Substitutions in a nanobody designed against mRNA interferase

The target is mRNA interferase from Campylobacterales: MKQGEIWYIDFNPTIGKEINKIRPAVIIDDDYLASCHMRFVMPLTTWQDKFADLPWIKQINPNRLNGLKNISGINVQQARYISTQRFVNQVGTIDIDSLNDIHAILIKLINPNLKII

The starting nanobody, numbered sequentially along its chain: QVQLVESGGALVQPGGSLRLSCAASGFTRPILLSRWYRQAPGKEREWVAGIIVRSNYPSYEDSVEGRFTISRDDARNTVYLQMNSLKPEDTAVYYCAAIAVTGGGELKEYWGQGTQVTVSS

Folding the sequences together gives this model.
Amino acid sequence: MKQGEIWYIDFNPTIGKEINKIRPAVIIDDDYLASCHMRFVMPLTTWQDKFADLPWIKQINPNRLNGLKNISGINVQQARYISTQRFVNQVGTIDIDSLNDIHAILIKLINPNLKII
Amino acid sequence: QVQLVESGGALVQPGGSLRLSCAASGFTRPILLSRWYRQAPGKEREWVAGIIVRSNYPSYEDSVEGRFTISRDDARNTVYLQMNSLKPEDTAVYYCAAIAVTGGGELKEYWGQGTQVTVSS
């Protein structure tokens, strides 16, 4: 499991109970500092036009690298730390520019006055 | 064709044990998650246990935890439910289910036909 990878992850409080709680999410934390049991992730959702004006969601288009089937939104506001036991299946990997974008959005949500060089 | 076939349901006395089996066949894509459900007469179907294939991580409904064990044999493409310390309230039709990715990238759930478990004096 590496930074930038997209996985199907089971977000249900009770693992394996509901299919609609198995959703794609991108790993965003550093591989070197990451624990073997937990990763920091951002869930993906199917894109809707109403998301275009929201500052906490990043549009991502399907490609061969990321393995997505639909135009999706990376929900930065729903970033969460989650057990690797909940990881179901690898989907693909996002490009470095998209990874940098979602990191920048997260920093702005946490500390909007922080300057990123 | 995709098929899940449960077996091992029986009549047992309270405190007894059973092992249910679910044999999978015809899957062209990997099974990602396997599950057991049960339905008692006049009640809604309820989830009992599940296992994520990649991590081999099991989970259980509260009333069966510590008594039931879900496991998987990859060589036989079979999922088991070991049921110990059976109680009359465990009486139900038990269903096996599996989740796999379709050719279109969607997750789909597949169901077996069920096997009857009866716990009675």
């Amino acid at each position: 499991m590496k930074q930038g990878e997209i996985w199907y992850i089971d977000f249900n409080p009770t693992i394996g109970k509901e299919i609609n709680k198995i959703r794609p999410a991108v790993i965003i934390d550093d591989d070197y500092l990451a624990s073997c049991h937990m990763r920091f992730v951002m869930p993906l959702t199917t894109w809707q036009d109403k998301f275009a004006d929201l500052p906490w969601i990043k549009q991502i288009n399907p490609n061969r690298l990321n393995g997505l089937k639909n135009i999706s939104g990376i929900n930065v506001q729903q970033a969460r730390y989650i057990s690797t036991q909940r990881f179901v299946n690898q989907v693909g990997t996002i490009d470095i520019d998209s990874l940098n974008d979602i990191h920048a959005i997260l920093i702005k949500l946490i500390n909007p006055n922080l300057k990123i060089i | 064709q995709v098929q899940l076939v449960e077996s091992g349901g029986a009549l047992v006395q309270p405190g007894g044990s059973l092992r249910l089996s679910c044999a999978a066949s015809g899957f062209t894509r990997p099974i990602l998650l396997s599950r057991w459900y049960r339905q008692a007469p006049g009640k809604e179907r309820e989830w009992v246990a599940g296992i994520i294939v990649r991590s081999n991580y099991p989970s259980y409904e509260d009333s069966v935890e510590g008594r039931f064990t879900i496991s998987r044999d990859d060589a036989r493409n079979t999922v088991y439910l070991q049921m110990n310390s059976l109680k009359p309230e465990d009486t139900a039709v038990y269903y096996c289910a599996a989740i796999a990715v379709t050719g279109g990238g969607e997750l789909k759930e597949y169901w077996g036909q069920g096997t009857q478990v009866t716990v009675s004096s």

All structures and binding outcomes here are computed predictions, untested by experiment.

1. The starting nanobody serves as the first working design, and its Leu32, in CDR1, rests against target Val88 and Asn89. Does L32Y make it bind the target better? Prediction: No, modelled binding goes down, and Leu32 stays. The mutant cannot be placed reliably on the target, so its contacts are unknown. A compact aliphatic side chain may suit this spot better than a larger ring with a polar tip.

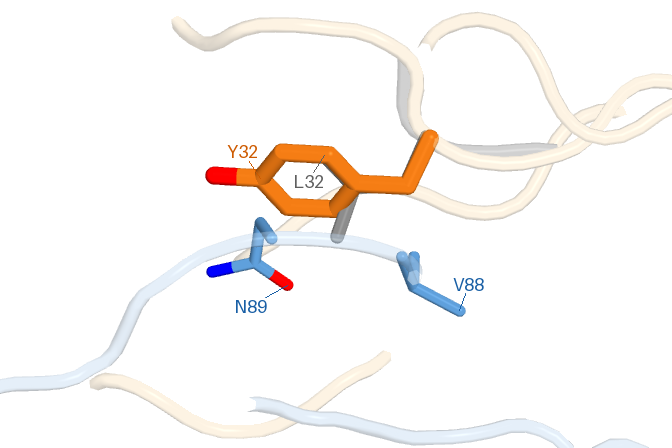
L32Y is shown with the old side chain in gray, the new one in orange, and target Val88 and Asn89 in blue. Each close-up shows one of several predicted models, with close polar atoms joined by dashes; the text follows the consensus of the predictions, so the two can differ.

2. Binder Arg35, in CDR1, hydrogen-bonds to the backbone of target Gly16 and Lys17. Binder Arg54, in CDR2, lies against target Trp7, Phe87 and Val88 and bonds to the backbone of Thr84 and Phe87. Is R35S with R54W a neutral change for binding? Prediction: No, it is highly detrimental, and both are dropped. No dependable binding position emerges. Losing arginines that donate hydrogen bonds to two stretches of target backbone is a plausible cause, though their shares cannot be separated.

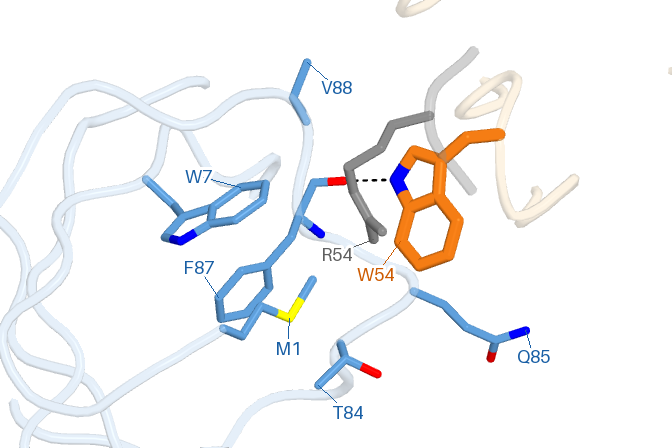
R54W is shown with target Trp7, Thr84, Phe87 and Val88.

3. R54L replaces the same arginine beside target Trp7 and Phe87, while S59Y replaces a CDR2 serine that touches target Ile15 and hydrogen-bonds to its backbone. Does this mutant bind more tightly than the working design? Prediction: No, less tightly, so neither is kept. Leu54 retains only the contact with target Trp7, as its side chain cannot form hydrogen bonds. Tyr59 leaves Ile15 for target Asp10, Asn12 and Pro13, bonding to Asp10. Binder Tyr57 also loses Ile15, and binder Gly105 loses its backbone bond to target Tyr8. The new contacts apparently do not repay these losses.

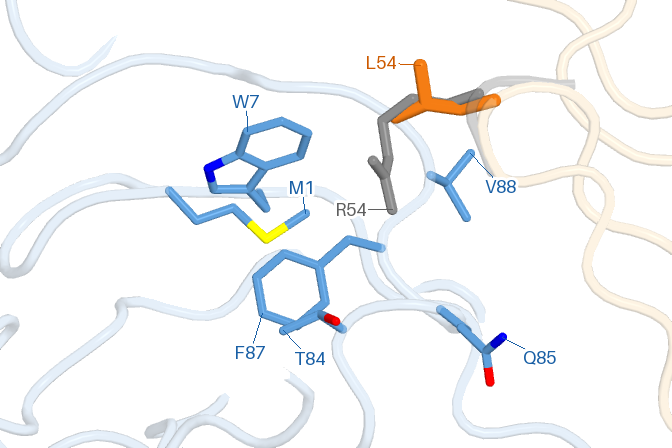
R54L is shown with target Trp7, Thr84, Phe87 and Val88.

4. Binder Leu107, in CDR3, sits on a hydrophobic patch formed by target Tyr8, Ile19 and Ile22. Would L107M be a stronger or a weaker candidate for binding? Prediction: Neither; it seems equivalent, and Leu107 stays. Met107 keeps Tyr8 and Ile22 but gives up Ile19, while binder Leu33 picks up target Val88. The patch seems to accept another nonpolar side chain of similar size.

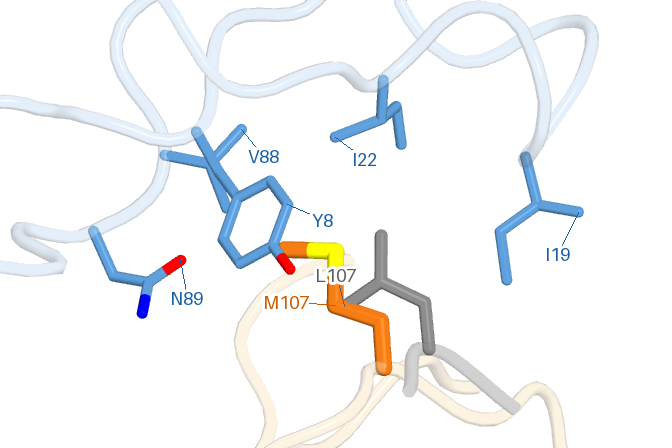
L107M is shown with target Tyr8, Ile19 and Ile22.

5. In the binder's CDR3, Gly104 only grazes target Lys69, and Lys108 only grazes target Ile19. Do G104S and K108R together improve binding? Prediction: No, modelled binding stays about the same, and the working design is unchanged. Both new residues remain at the fringe of the interface, and binder Leu33 again gains target Val88. Mild substitutions at such peripheral sites probably have little to act on.

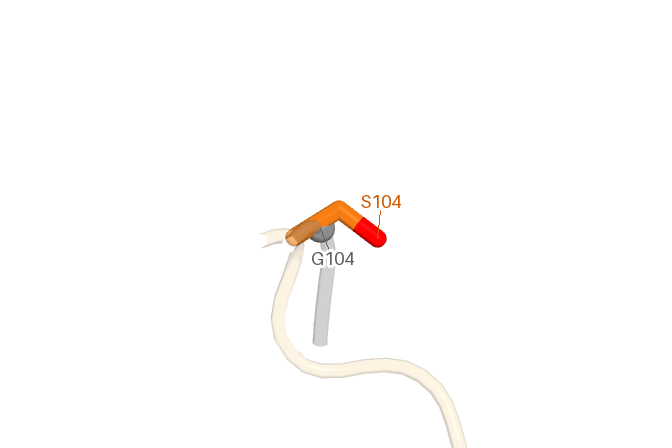
G104S is shown, with no target residue near enough to draw.

6. Binder Leu33, in CDR1, touches target Gly16, and binder Arg54 holds the backbone of target Thr84 and Phe87. Is L33R with R54I neutral as far as binding goes? Prediction: No, it is strongly detrimental, and the pair is discarded. The complex is too uncertain for contacts to be read. Isoleucine cannot supply arginine's hydrogen bonds, and a long, charged residue at position 33 may be hard to accommodate where leucine sat.

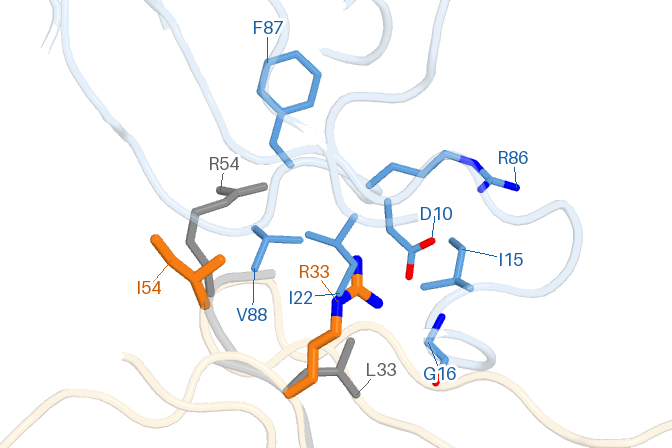
R54I and L33R are laid onto the earlier design's pose, with target Asp10, Gly16, Ile22, Phe87 and Val88.

7. R54I alone removes the arginine that meets target Trp7, Thr84, Phe87 and Val88. Does this mutant bind more tightly than the working design? Prediction: No, less tightly, and Arg54 is retained. Again there is no reliable placement. Hydrophobic bulk seems a poor replacement for a side chain that offers both a long nonpolar stem and hydrogen-bond donors. The drop is smaller than in mutant 6, suggesting that L33R adds harm there.

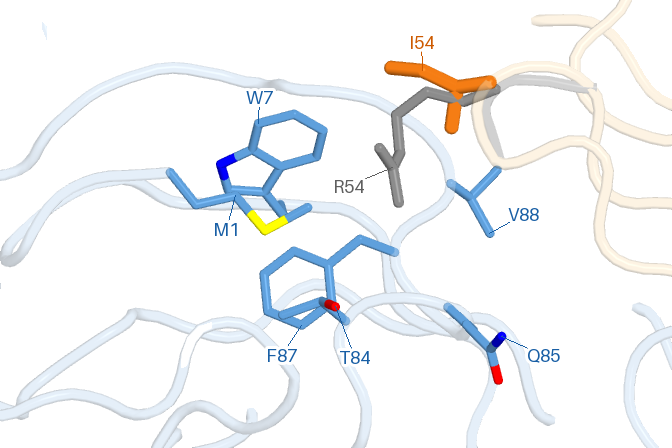
R54I is shown with target Trp7, Thr84, Phe87 and Val88.

8. Binder Arg35 bonds to the backbone of target Gly16 and Lys17, and binder Leu107 covers target Tyr8, Ile19 and Ile22. Would R35Y with L107W make a stronger or a weaker candidate? Prediction: Neither; it seems equivalent and is not adopted. The nanobody shifts, with Tyr35 bonding to target Asp10 and Asn12 and touching Ile22, and Trp107 meeting target Tyr8, Ile22 and Val88. Framework Trp47 trades target Thr14 and Lys17 for Asn12 and Pro13, and binder Leu33 takes over the Val88 contact from Leu32. Gains and losses appear to balance.

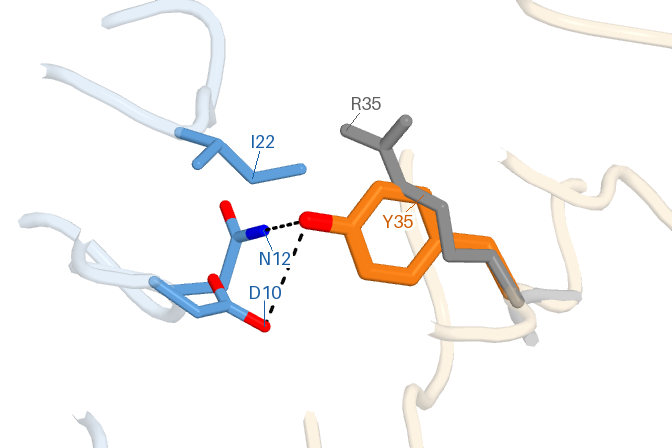
R35Y is shown with the old binder laid onto the new pose, beside target Asp10, Asn12 and Ile22.

9. Binder Ser55, in CDR2, sits against target Gln85 and hydrogen-bonds to its backbone, while binder Gly104 skims target Lys69. Do S55H and G104D make the nanobody bind better? Prediction: No, modelled binding falls sharply, and both are rejected. No trustworthy arrangement of the complex is found. Histidine may be too large to reproduce serine's close backbone bond, or aspartate may restrict a loop that uses glycine's flexibility; either or both could be responsible.

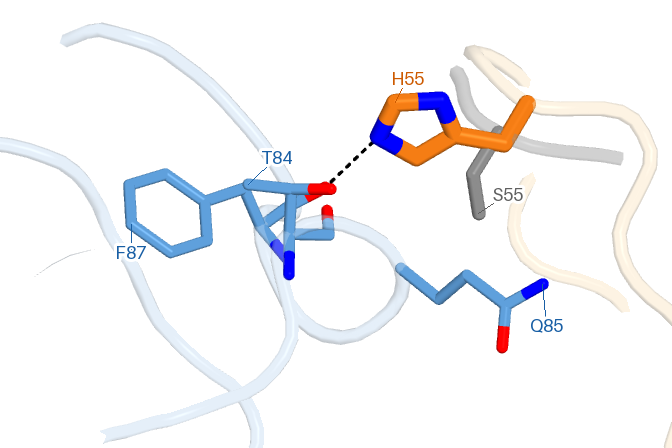
S55H is shown with target Thr84, Gln85 and Phe87.

10. Binder Lys108 makes only glancing contact with target Ile19. Is K108R by itself a neutral change for binding? Prediction: Yes, neutral, and Lys108 stays. Arg108 is just as peripheral, and binder Leu33 gains target Val88 with no evident benefit. As in mutant 5, exchanging one positive side chain for another at the rim seems to matter little.

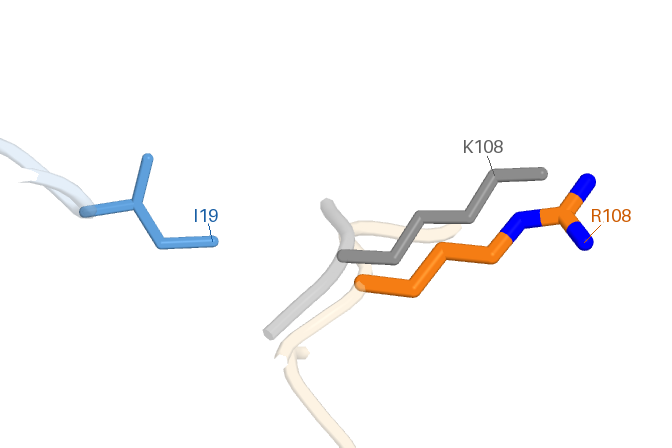
K108R is shown with target Ile19.

11. Binder Ile52, in CDR2, nestles among target Ile15, Arg86 and Val88, whereas binder Gly104 scarcely reaches target Lys69. Does the mutant with I52Y and G104Y bind more tightly than the working design? Prediction: No, far less tightly, and neither is carried forward. Its position on the target is unresolved. Tyrosine could crowd the space that isoleucine fills between two target segments, but an effect of G104Y on CDR3 cannot be excluded.

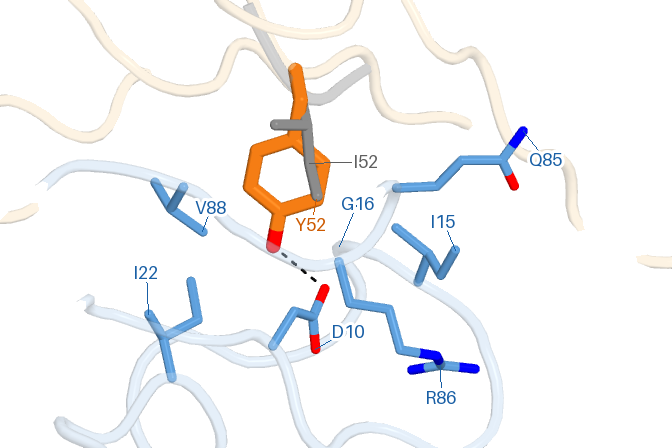
I52Y is shown with target Ile15, Arg86 and Val88.

12. Binder Tyr57, in CDR2, leans on target Ile15 and Gln85. Would Y57L be a stronger or a weaker candidate for binding? Prediction: Stronger, it seems, and Y57L enters the working design. Leu57 touches the same residues, and binder Leu33 gains target Val88. That gain also occurs in neutral mutants, so the contacts alone do not explain the improvement. Leucine's branched, nonpolar shape may simply fit against Ile15 better than a flat ring does.

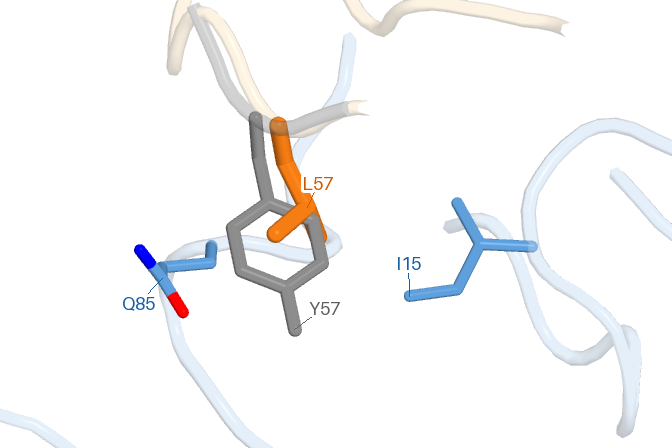
Y57L is shown with target Ile15 and Gln85.

13. In the new working design, Leu33 contacts target Ile22 and Val88, and Ser59 still touches target Ile15 and bonds to its backbone. Do L33I and S59T improve binding? Prediction: No, modelled binding goes down, and the pair is set aside. Both new residues preserve those contacts. Elsewhere, binder Arg35 loses its bond to target Gly16, while framework Tyr37 gains one to the backbone of target Lys17. The added branching near the binder's backbone may alter how it sits on this target loop.

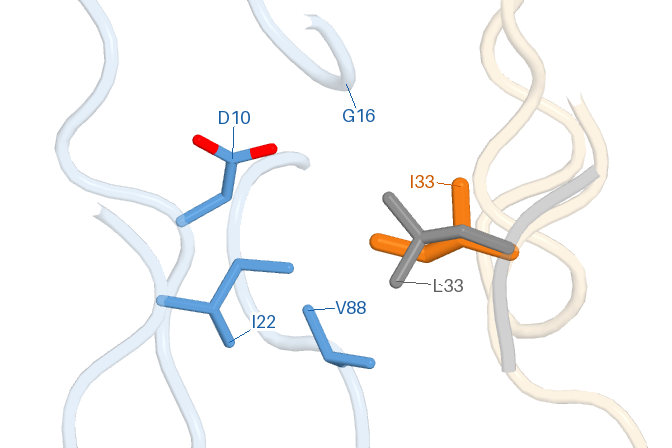
L33I is shown with target Asp10, Gly16, Ile22 and Val88.

14. S59T alone adds a methyl group to the binder serine that bonds to target Ile15. Is it neutral for binding? Prediction: No, it is detrimental, and Ser59 stays. The nanobody shifts, and Thr59 loses Ile15, only brushing target Asn12, Pro13 and Arg86. Binder Arg35 exchanges its backbone bonds with target Gly16 and Lys17 for one with Asn20; binder Leu33 loses target Val88, and binder Leu57 gains target Arg86. Both Thr59 mutants fare worse, which suggests little room for anything larger than serine.

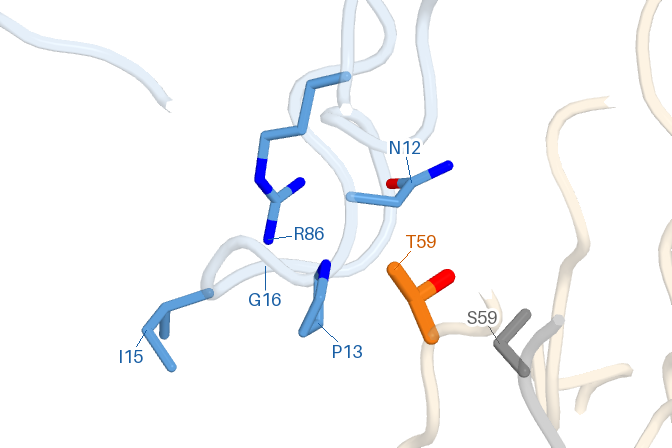
S59T is shown with target Asn12, Pro13, Ile15 and Arg86.

15. L33I alone reshapes the binder side chain lying against target Ile22 and Val88. Does this mutant bind more tightly than the working design? Prediction: No, about as tightly, so the working design is unchanged. Ile33 keeps both contacts and also reaches target Gly16. Either aliphatic isomer appears acceptable, which points to S59T as the likely liability in mutant 13.

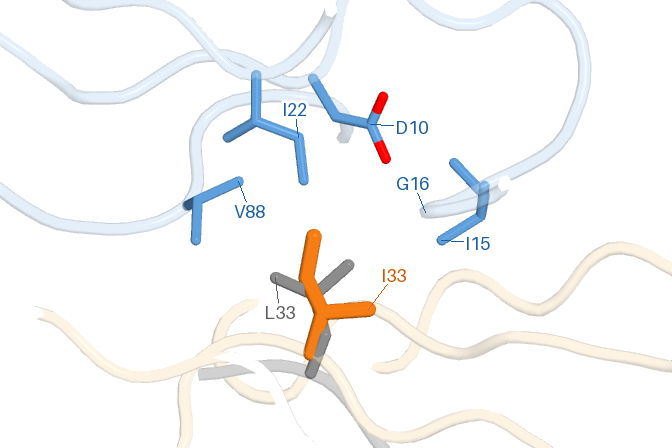
L33I is shown with target Gly16, Ile22 and Val88.

16. Binder Leu32 meets target Val88 and Asn89, and binder Leu57 meets target Ile15 and Gln85. Would L32Y with L57S be a stronger or a weaker candidate? Prediction: Much weaker, it seems, and both leucines stay. Tyr32 keeps the same partners, while Ser57 bonds to the Gln85 backbone but no longer covers Ile15. Binder Tyr37 gains a backbone bond to target Lys17. Lost nonpolar contact at position 57 probably contributes, although L32Y is already unfavorable alone in mutant 1.

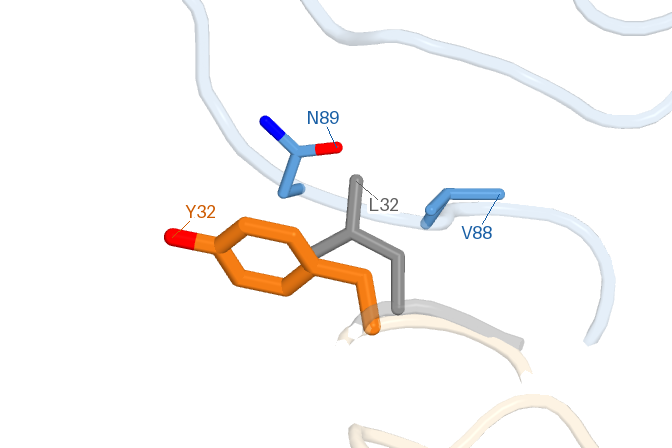
L32Y is shown with target Val88 and Asn89.

17. Binder Leu33 touches target Ile22 and Val88, while binder Pro58, in CDR2, has no lasting contact with the target. Do L33I and P58T make the nanobody bind better? Prediction: Yes, modelled binding goes up, and both join the working design. Ile33 adds target Asp10 and Gly16, and Thr58 just grazes target Ile15. Binder Arg35 now rests on Gly16, binder Tyr37 bonds to the backbone of target Lys17, and binder Leu57 reaches target Arg86. Since L33I alone is neutral, P58T seems to matter, by itself or through the pairing. Removing the rigid proline may let neighboring residues settle against the target.

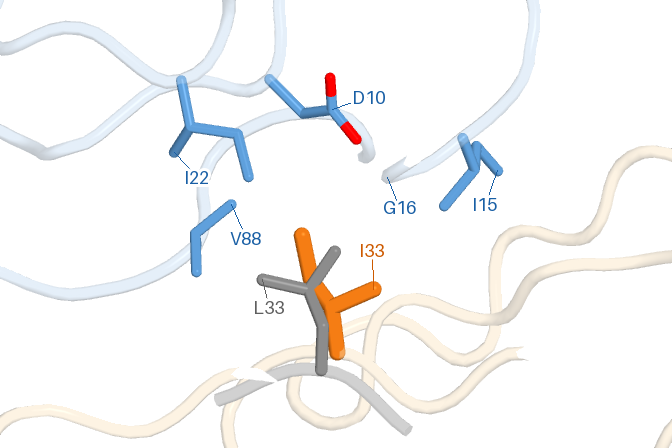
L33I is shown with target Asp10, Ile15, Gly16, Ile22 and Val88.

18. Binder Leu57 now spans target Ile15, Gln85 and Arg86. Is L57P neutral as far as binding goes? Prediction: No, it is detrimental, and Leu57 is retained. Pro57 keeps Ile15 and Gln85 but misses Arg86, and binder Arg35 loses its hold on target Gly16, hydrogen bond included. Proline's shorter reach and constrained backbone are likely reasons.

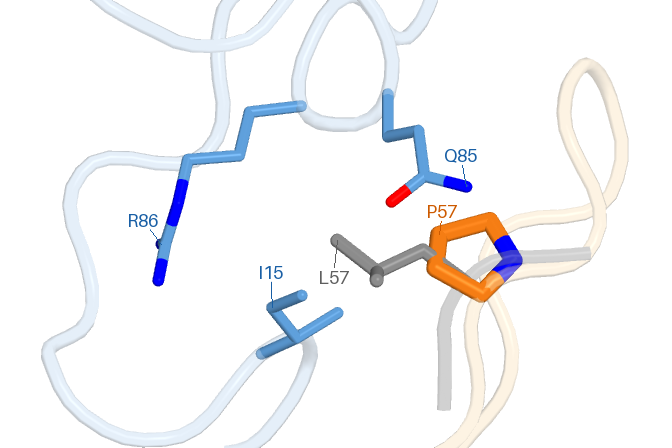
L57P is shown with target Ile15, Gln85 and Arg86.

19. L57M changes the same leucine on target Ile15, Gln85 and Arg86, and I99T changes a CDR3 isoleucine that touches target Ile19. Does this mutant bind more tightly than the working design? Prediction: No, less tightly, and neither is adopted. Met57 loses Arg86, Thr99 still touches Ile19, and binder Ile33 loses target Gly16. Flexible methionine may fit less snugly, and polar threonine may be a poorer partner for Ile19, but the effects are not separated.

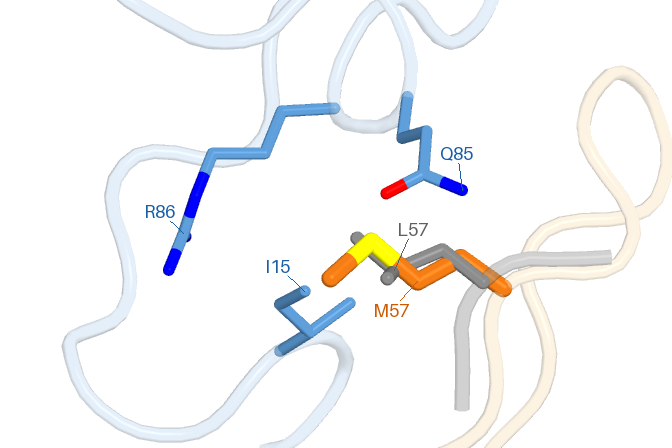
L57M is shown with target Ile15, Gln85 and Arg86.

The best design overall carries L33I, Y57L and P58T. It is predicted to bind far better than the starting nanobody, with moderate confidence in its modelled interface.

Its sequence is: QVQLVESGGALVQPGGSLRLSCAASGFTRPILISRWYRQAPGKEREWVAGIIVRSNLTSYEDSVEGRFTISRDDARNTVYLQMNSLKPEDTAVYYCAAIAVTGGGELKEYWGQGTQVTVSS

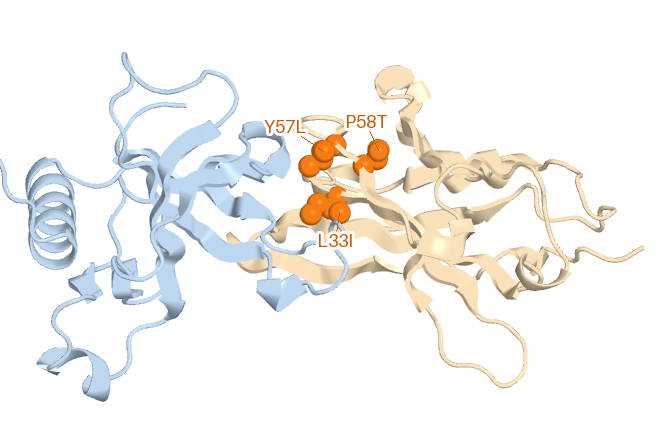
The whole final complex is shown with the target in pale blue, the binder in pale orange, and the side chains that differ from the start as orange spheres.

The predictions favor a binder whose CDR2 bridges target Ile15 and the stretch from Thr84 to Val88. That means branched aliphatic side chains at binder Ile52 and Leu57, arginine at 54 to lie against target Trp7 and bond to the target backbone, and small serines at 55 and 59 for close backbone hydrogen bonds. Threonine is favored over proline at 58, at least alongside Ile33.

Around this core, the favored binder sets nonpolar Leu32 and Ile33 against target Val88, and Ile99 and Leu107 against the target patch of Tyr8, Ile19 and Ile22. Its Arg35, Tyr37 and Trp47 bond to the target backbone from Ile15 to Lys17. Methionine at 107, the R35Y and L107W pair, and mild substitutions at 104 and 108 are tolerated without predicted gain.

The predictions argue most directly against tyrosine at binder position 32, hydrophobic replacements for Arg54, proline at 57 and threonine at 59. Arginine at 33, bulky rings at 52, 55 or 59, serine at 35, serine or methionine at 57, threonine at 99, and aspartate or tyrosine at 104 also look risky, though each appears only alongside another substitution.